A proline in a loop of the target, a DUF2824 family protein, is the landmark of this site: the first and fourth helices of an 85-residue minibinder both rest against it. All structures and binding outcomes described here come from computation rather than measurement.

Target sequence: MQIKLIDNPVKLAEFLNNPANTGNIVDSGDKYYIKPDAVYLGIYEGLMLVGVHEVRNFWYTVVECHAIYTPGFRGEYALQGHRLFCKWLLENSPFTNSITTVPDSTKYGRALIRLLGATRIGHMDDAYLKDGKPAGVTLYQLTRSQYEELLNVNSSNRE

Starting binder sequence: MSEIEEAIIEVERLVQQNAYGGPPNTPAINKALRRLYRLAYAKAKSNPELRERVDALEKKASEYLNGGHKMYLFIALADVRRAAR

Backbone model:
Amino acid sequence: MQIKLIDNPVKLAEFLNNPANTGNIVDSGDKYYIKPDAVYLGIYEGLMLVGVHEVRNFWYTVVECHAIYTPGFRGEYALQGHRLFCKWLLENSPFTNSITTVPDSTKYGRALIRLLGATRIGHMDDAYLKDGKPAGVTLYQLTRSQYEELLNVNSSNRE
Amino acid sequence: MSEIEEAIIEVERLVQQNAYGGPPNTPAINKALRRLYRLAYAKAKSNPELRERVDALEKKASEYLNGGHKMYLFIALADVRRAAR
């Protein structure tokens, strides 16, 4: 398992627009839009791209993070991939907090966010469309200190 | 704490002050970057990897100041931090 920046936009788009990967968050016939202000990291099993982490600036020192894994790589593998992502983010950004939104329609996303120990901070009704109907999202935070706890990293190394 | 690390932290601080994504504080950021470059290039005389990372940082800083995404600048700063150790 390796993590690295995705420098091939064609492979990124193929992964994100594969219905097996994103069909639970993007309606049939719609595209997952690659955001120009986001950084994309790939999780690789050998040469095979099996996960994508999206990071963008949200507010001041807060980043917004999302992750998408291929089916079959969503259990323990995805948890280990998130540990690699946590290490990468701690080493490459001075962020102090992170947020994510988890669509109400995704059981896999809710299970994973609980295993990461994220704090629920709210819910937005009617925050996206699923099957042409408004649906809600739940907001979570995971602070820099919580990232460090996930890796057993001593925060005093910065001072 | 090394002077290079202090200079990196000052650049990071100035970049992060922009809450609403308006234009960067280019004069203050450029001043902090000039100090960082002076310190880092001096150390890079005996460290080719550091020289390469500082060259890349100059590019990413210019891109950021012209509307590029700040995360790429933070990555370039981290690369300099690692090479300067």
């Amino acid at each position: 398992m390796q993590i690295k920046l995705i420098d091939n936009p064609v492979k990124l788009a193929e992964f994100l627009n594969n219905p097996a990967n994103t069909g639970n968050i993007v309606d049939s016939g719609d595209k997952y839009y690659i955001k120009p202000d986001a950084v994309y990291l790939g999780i690789y099993e050998g040469l095979m791209l099996v996960g994508v982490h999206e990071v963008r600036n949200f507010w001041y020192t807060v980043v917004e993070c999302h992750a998408i894994y291929t089916p079959g790589f969503r259990g323990e593998y995805a948890l280990q991939g998130h540990r690699l992502f946590c290490k990468w983010l701690l080493e490459n950004s001075p962020f102090t907090n992170s947020i994510t939104t988890v669509p109400d329609s995704t059981k896999y996303g809710r299970a994973l966010i609980r295993l990461l120990g994220a704090t629920r901070i709210g819910h937005m009704d009617d925050a996206y469309l699923k099957d042409g109907k408004p649906a809600g999202v739940t907001l979570y935070q995971l602070t820099r200190s919580q990232y460090e706890e996930l890796l057993n990293v001593n925060s005093s190394n910065r001072e | 704490m090394s002077e290079i690390e202090e200079a990196i932290i000052e650049v990071e601080r100035l970049v992060q002050q922009n809450a609403y994504g308006g234009p960067p504080n280019t004069p203050a950021i450029n001043k902090a970057l000039r100090r960082l470059y002076r310190l880092a290039y001096a150390k890079a005389k005996s460290n080719p990897e550091l020289r390469e990372r500082v060259d890349a940082l100059e590019k990413k800083a210019s891109e950021y100041l012209n509307g590029g995404h700040k995360m790429y600048l933070f990555i370039a700063l981290a690369d300099v931090r690692r090479a300067a150790r």

Every replacement is made in the binder. Each mutant is built on, and compared with, the current lead, meaning the best design so far, which at first is the starting binder.

## Mutant 1: position 16

Is binding preserved, improved or reduced on changing glutamine 16 to tryptophan? The glutamine, in helix 1, lies against the target's Thr61 and Pro94.

Prediction: Reduced. No reliable binding pose emerges, so the tryptophan's contacts are unknown. Its rigid double ring may be too bulky for a spot where two target loops meet.

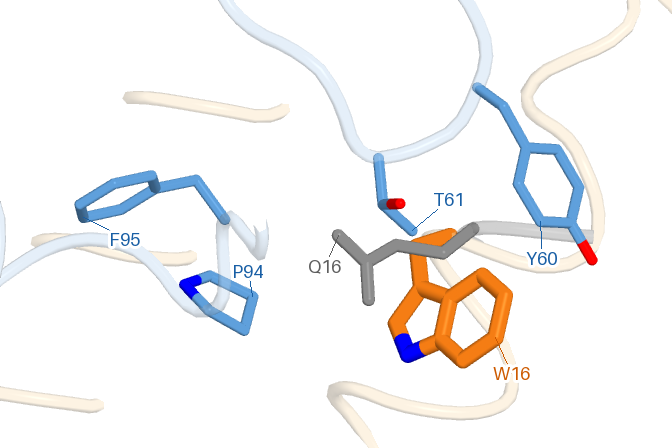
Glutamine 16 to tryptophan, with the old side chain in gray, the new one in orange, and target Tyr60, Thr61, Pro94 and Phe95 in blue. Here and below, any dashes link polar atoms that lie close in one sampled model; the text goes by what most predictions agree on, which may be fewer bonds.

## Mutant 2: positions 19 and 70

If the binder carried alanine 19 to tryptophan and lysine 70 to histidine, would binding get stronger? Ala19, in a loop, touches target Tyr60. Lys70, in helix 4, lies along target Asn57 and hydrogen-bonds to the backbone of Tyr60.

Prediction: No, it would weaken instead. The binder's placement becomes uncertain. Histidine may lack lysine's reach, or tryptophan may crowd the loop, and the two effects cannot be separated.

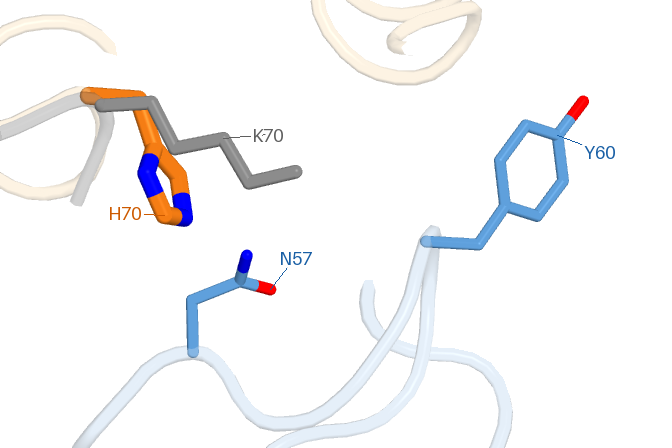
Lysine 70 to histidine, beside target Asn57 and Tyr60.

## Mutant 3: positions 71 and 72

I would like to know whether changing methionine 71 to glycine and tyrosine 72 to glutamine keeps, gains or loses binding. Both original residues, in helix 4, touch target Val39, and the methionine also meets target Ser93.

Prediction: Likely to lose binding. The modelled complex is poorly defined. Both replacements remove nonpolar surface that probably covers the valine, and glycine also tends to loosen a helix.

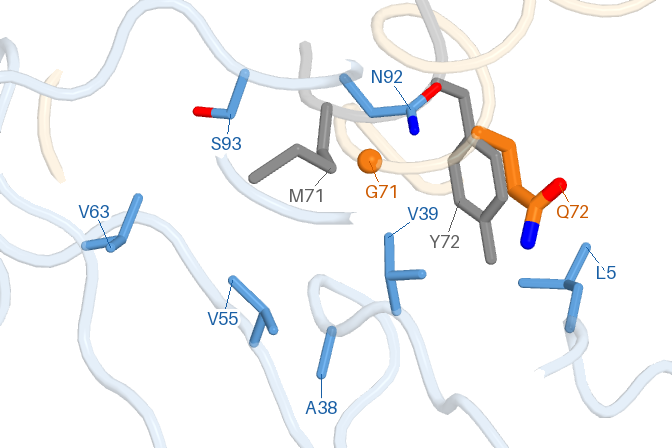
Methionine 71 to glycine and tyrosine 72 to glutamine, among target residues including Leu5, Val39, Val55 and Ser93.

## Mutant 4: position 12

Should I prioritize glutamate 12 to tryptophan when choosing binders to make? The glutamate reaches from helix 1 to the target's Pro94.

Prediction: No, deprioritize it; computed binding falls. Aromatic rings often stack well on proline, but this mutant has no dependable pose, and the cause of the loss is unclear.

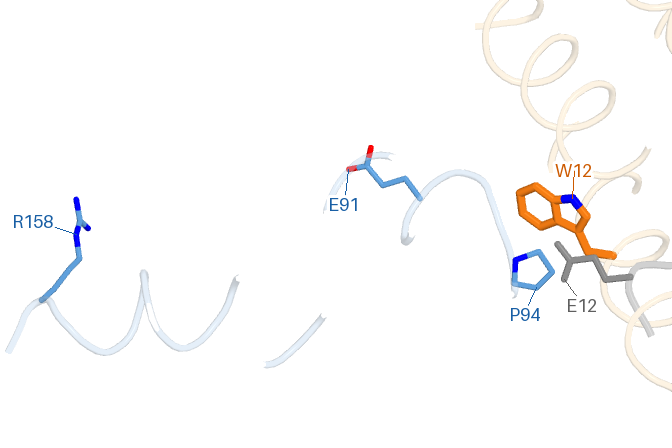
Glutamate 12 to tryptophan, near target Glu91, Pro94 and Arg158.

## Mutant 5: positions 12 and 16

Could you tell me whether changing glutamate 12 to valine and glutamine 16 to phenylalanine makes the binder hold more tightly or more loosely than the current lead? Both original residues contact target Pro94, and the glutamine also contacts target Thr61.

Prediction: More loosely. The binder finds no clear seat, so simply making this face greasier seems insufficient. Valine is a poor helix former, and a flat ring may fit badly at position 16.

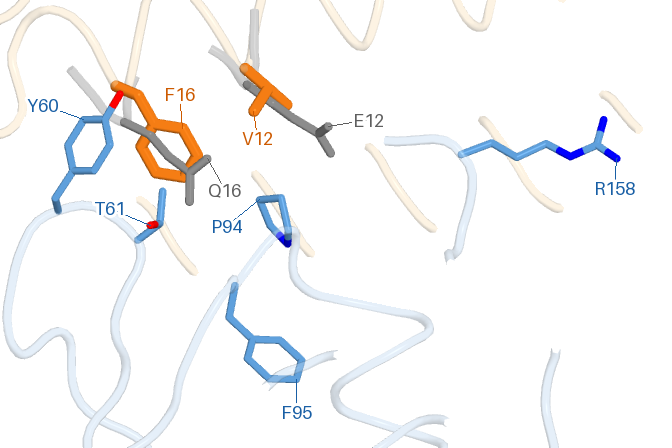
Glutamine 16 to phenylalanine and glutamate 12 to valine, with target Tyr60, Thr61, Pro94, Phe95 and Arg158.

## Mutant 6: positions 16 and 74

Is binding preserved, improved or reduced after changing glutamine 16 to histidine and phenylalanine 74 to leucine? Gln16 touches target Thr61 and Pro94, while Phe74 presses on that proline from helix 4.

Prediction: Reduced. The new contacts cannot be read with confidence. Another ring at position 16 may be the trouble, or leucine may be a poor substitute for an aromatic face against the proline.

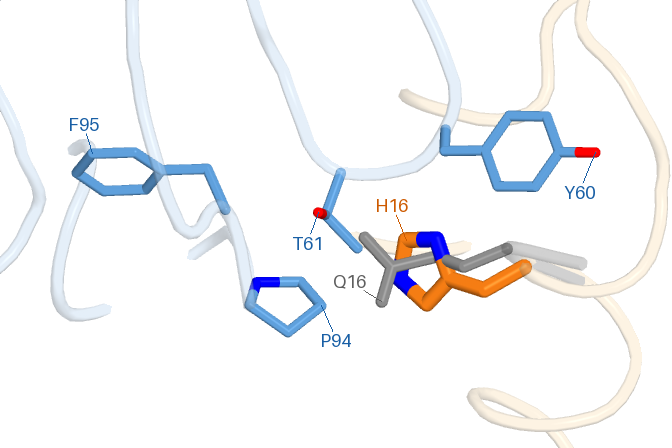
Glutamine 16 to histidine, beside target Tyr60, Thr61, Pro94 and Phe95.

## Mutant 7: position 71

If the binder carried methionine 71 to alanine, would binding get stronger? The methionine spans the target's Val39 and Ser93.

Prediction: No, it would weaken. No trustworthy pose remains. Because alanine suits a helix, this lone replacement suggests that the loss comes from side-chain size: a methyl group probably leaves space unfilled.

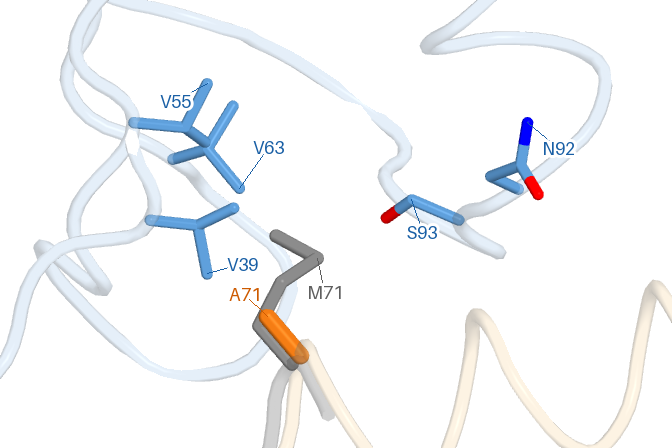
Methionine 71 to alanine, with target Val39, Val55, Val63, Asn92 and Ser93.

## Mutant 8: positions 12 and 74

I would be glad to learn whether changing glutamate 12 to lysine and phenylalanine 74 to valine keeps, gains or loses binding. Both original side chains lean on target Pro94.

Prediction: Likely to lose binding. How this mutant sits is uncertain. Valine presumably covers less of the proline than phenylalanine does, though the charge reversal at position 12 could also contribute.

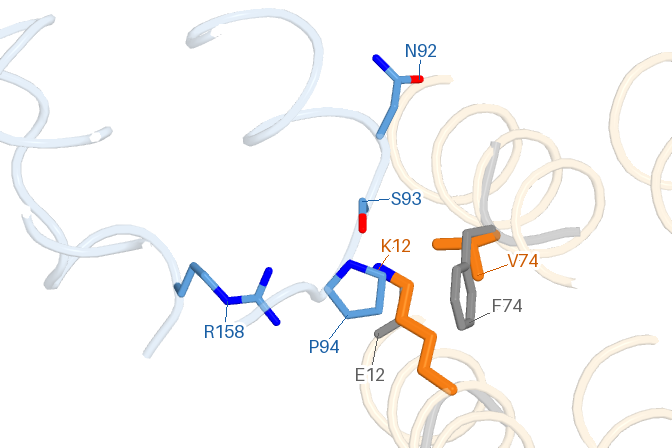
Phenylalanine 74 to valine and glutamate 12 to lysine, laid onto the earlier design's pose, with target Asn92, Ser93, Pro94 and Arg158.

## Mutant 9: positions 16 and 69

Should I prioritize glutamine 16 to leucine together with histidine 69 to leucine? Gln16 meets target Thr61 and Pro94, and His69, in the loop before helix 4, meets target Asp37.

Prediction: Yes, prioritize it; computed binding rises sharply. This mutant becomes the current lead, and both leucines carry forward.

Leu16 keeps the glutamine's partners and adds target Phe95, which the binder's Met71 and Phe74 now also reach. Leu69 stays against target Asp37. Leucine at 16 plausibly completes a hydrophobic cluster where rings fit poorly, but neither replacement is tested alone, so the gain belongs to the pair.

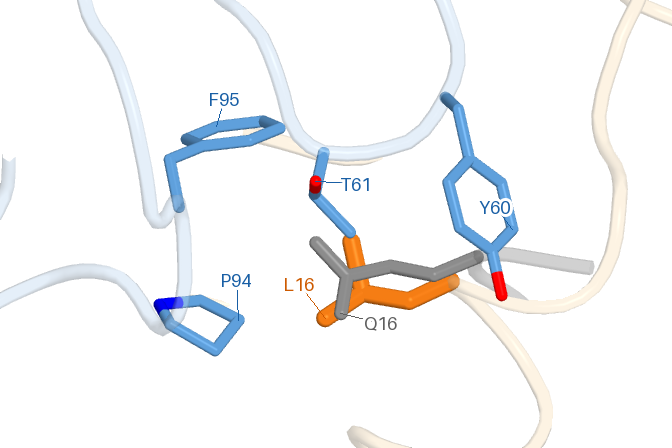
Glutamine 16 to leucine, with target Tyr60, Thr61, Pro94 and Phe95.

## Mutant 10: position 74

Would you tell me whether the phenylalanine 74 to tyrosine mutant binds more tightly or more loosely than the current lead? The phenylalanine now rests on target Pro94 and Phe95.

Prediction: Far more loosely. Adding just a hydroxyl group leaves the complex without a reliable pose. The ring probably occupies a snug, nonpolar space that offers the hydroxyl neither room nor a hydrogen-bonding partner.

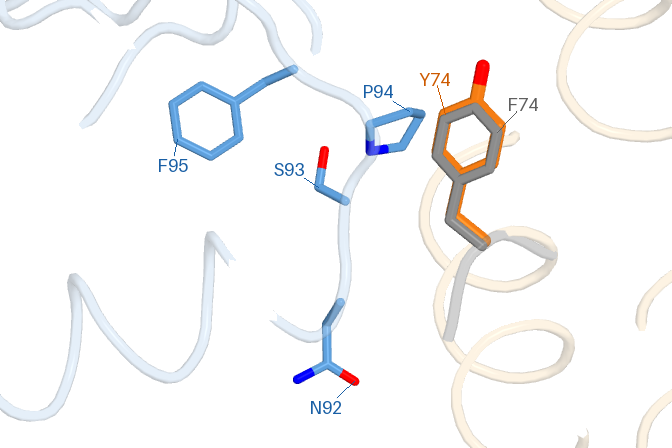
Phenylalanine 74 to tyrosine, beside target Asn92, Ser93, Pro94 and Phe95.

## Mutant 11: positions 74 and 78

Is binding preserved, improved or reduced on changing phenylalanine 74 to threonine and alanine 78 to threonine? Phe74 covers target Pro94 and Phe95, and Ala78, a helical turn later, touches target Asn92.

Prediction: Greatly reduced. The binder cannot be placed with any certainty. Loss of the ring is a likely cause, in keeping with the other mutants at 74, although a larger side chain at 78 may also crowd the asparagine.

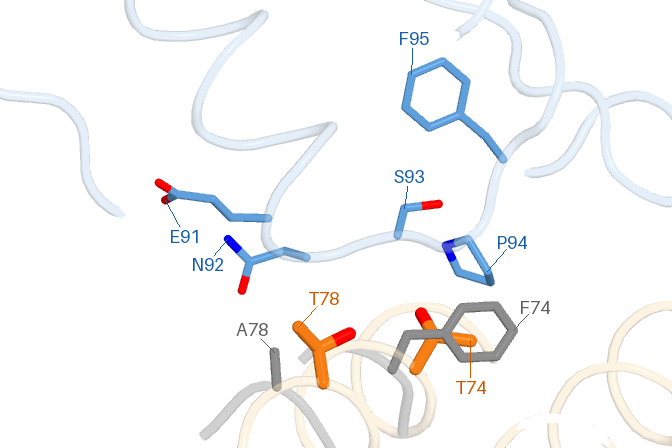
Phenylalanine 74 to threonine and alanine 78 to threonine, along target residues Glu91 through Phe95.

## Mutant 12: position 69

If the binder carried leucine 69 to arginine, would binding get stronger? The leucine sits against the target's Asp37.

Prediction: No, it would weaken instead. Arginine still touches Asp37 and hydrogen-bonds to the target backbone at Pro36 and Ala38, while binder Met71 gains contact with target Trp88. These contacts do not explain the loss. Perhaps ordering a flexible, charged side chain and stripping away its water costs more than the new bonds repay.

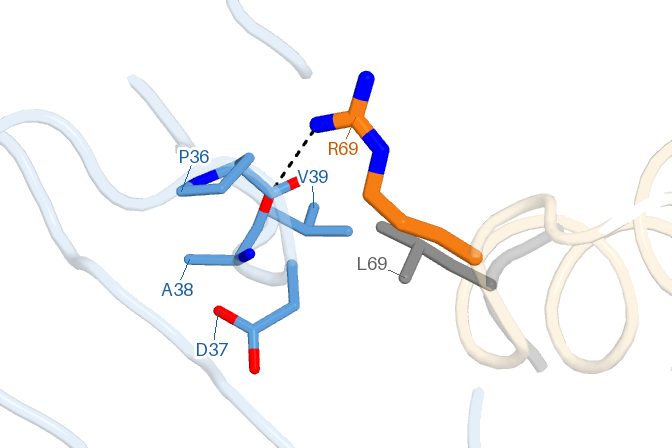
Leucine 69 to arginine, with target Pro36, Asp37, Ala38 and Val39.

## Mutant 13: position 18

I would like to learn whether changing asparagine 18 to threonine keeps, gains or loses binding. This loop asparagine makes no consistent contact with the target.

Prediction: Likely to gain binding, so Thr18 joins the current lead. The threonine only grazes target Tyr60, too little to account for the gain. An effect on the shape of the binder's loop is possible.

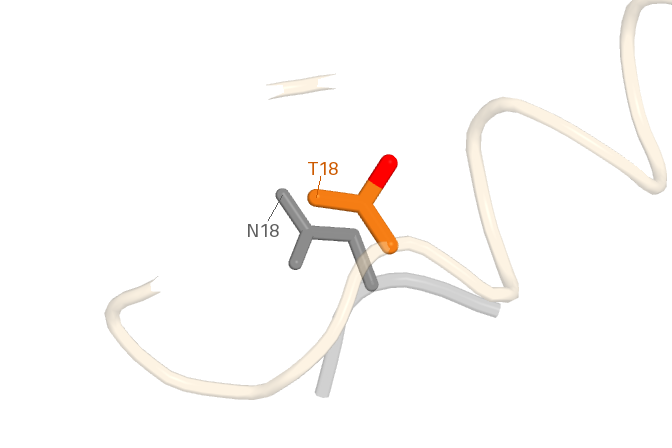
Asparagine 18 to threonine, with no target residue near enough to be drawn.

## Mutant 14: positions 70 and 75

Should I prioritize lysine 70 to tyrosine combined with isoleucine 75 to threonine? In the current lead, Lys70 lies against target Asn57 and hydrogen-bonds to it, while Ile75, in helix 4, contacts target Leu5 and Trp88.

Prediction: No, deprioritize it; computed binding falls steeply. No convincing pose appears. Tyrosine may be unable to reproduce the lysine's hydrogen bond, and the smaller, polar threonine may leave a greasy patch uncovered. Either could dominate.

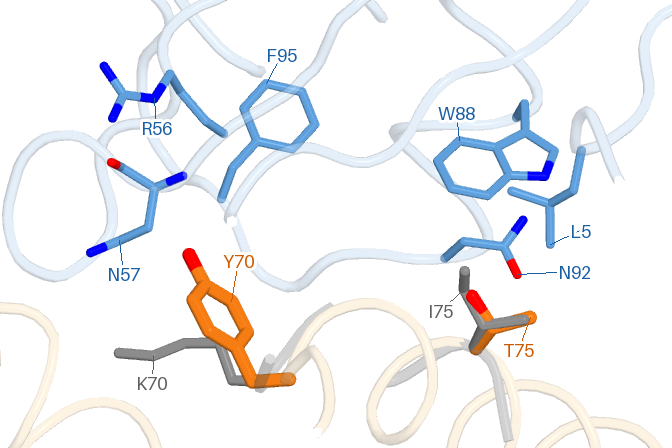
Lysine 70 to tyrosine and isoleucine 75 to threonine, among target residues including Leu5, Asn57, Trp88 and Phe95.

## Mutant 15: positions 75 and 82

Could you say whether changing isoleucine 75 to glycine and arginine 82 to alanine makes the binder hold more tightly or more loosely? Ile75 rests on target Leu5 and Trp88, and Arg82, late in helix 4, hydrogen-bonds to target Asn92.

Prediction: Much more loosely. The arrangement of the complex is left in doubt. Glycine offers no side chain for the nonpolar patch and alanine cannot make the arginine's bond, so helix 4 may lose support at both places.

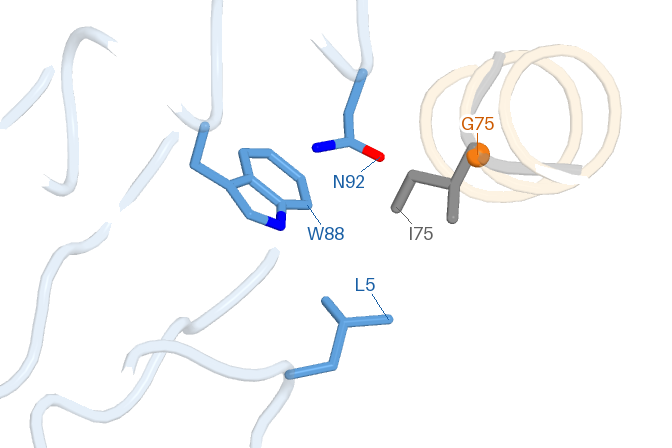
Isoleucine 75 to glycine, laid onto the earlier design's pose, with target Leu5, Trp88 and Asn92.

## Mutant 16: positions 19 and 72

Is binding preserved, improved or reduced after changing alanine 19 to lysine and tyrosine 72 to glutamine? Ala19 now just brushes target Tyr60, while Tyr72 leans on target Val39.

Prediction: Greatly reduced. Lys19 brushes the same tyrosine, but Gln72 keeps only a faint contact with the valine. Poorer nonpolar coverage there is a plausible cause, as in mutant 3, although the glutamine is never tested alone and the new charge at 19 may matter too.

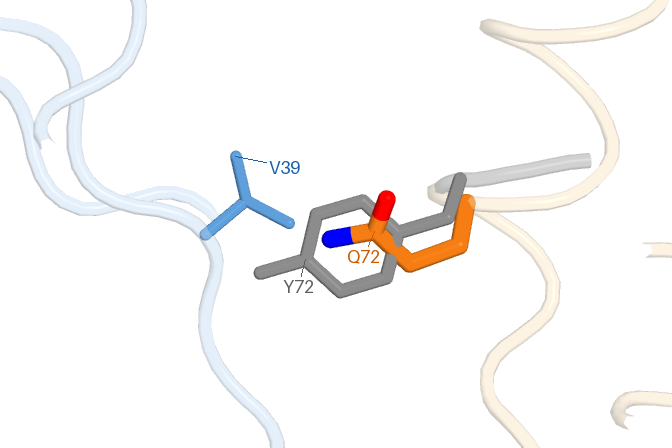
Tyrosine 72 to glutamine, beside target Val39.

## Mutant 17: positions 20 and 71

If the binder carried tyrosine 20 to proline and methionine 71 to isoleucine, would binding get stronger? Tyr20, in a loop, lies on target Trp59 and Tyr60. Met71 by now contacts target Val39, Val55, Trp88 and Phe95.

Prediction: Yes, it would get much stronger, and both replacements enter the current lead.

Pro20 settles along the target strand at Asn57, Phe58 and Trp59. Ile71 keeps the methionine's partners except Trp88, and binder Phe74 gains target Ser93. Proline may stiffen the loop in a shape that suits the strand, while isoleucine may fill the nonpolar space with less flexibility to lose. Their separate shares are unknown.

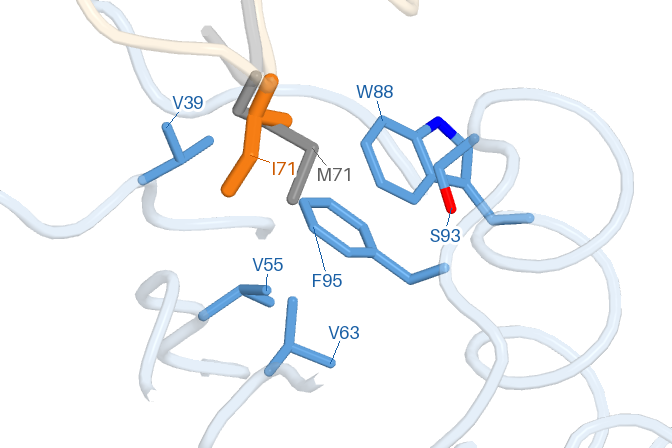
Methionine 71 to isoleucine, with target Val39, Val55, Val63, Trp88, Ser93 and Phe95.

## Which design ranks highest?

Mutant 17 is the best overall and is predicted to bind far better than the starting binder. It differs from the start by Leu16, Thr18, Pro20, Leu69 and Ile71, and its interface is modelled with confidence.

Final binder sequence: MSEIEEAIIEVERLVLQTAPGGPPNTPAINKALRRLYRLAYAKAKSNPELRERVDALEKKASEYLNGGLKIYLFIALADVRRAAR

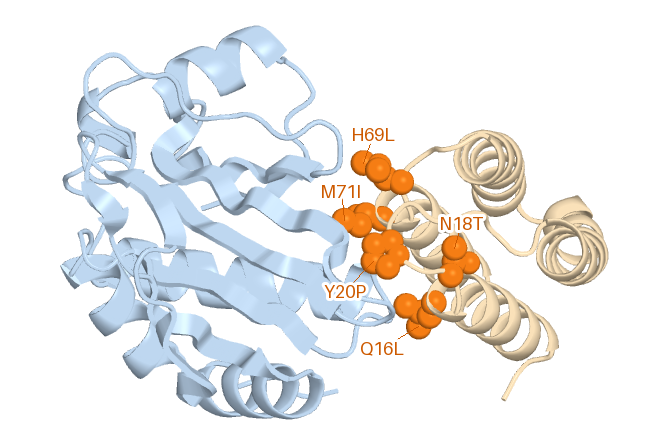
The whole final complex, with the target in pale blue, the binder in pale orange, and side chains that differ from the start as orange spheres.

## What does this target want from a binder?

The predictions favor closely fitted nonpolar side chains around target Pro94 and Phe95. The best design supplies leucine at binder position 16 and phenylalanine at 74. Beside them, binder Ile71 covers target Val39, Val55 and Phe95, while binder Tyr72 and Ile75 extend the patch to target Leu5 and Trp88.

Around this core, the favored binder keeps Glu12 against the proline, Lys70 bonded to target Asn57, a small Ala78 against target Asn92, and Arg82 bonded to that asparagine and the backbone of target Glu91. Its loops carry Thr18, Ala19 and Pro20 near target Trp59 and Tyr60, and Leu69 against target Asp37. Many of these preferences rest on paired replacements and remain tentative.

The predictions disfavor rings at binder position 16, tryptophan at 12, very small residues at 71, smaller or more polar ones at 72 and 75, and every tested departure from phenylalanine at 74, even tyrosine. They also disfavor arginine at 69, where extra hydrogen bonds come with weaker computed binding.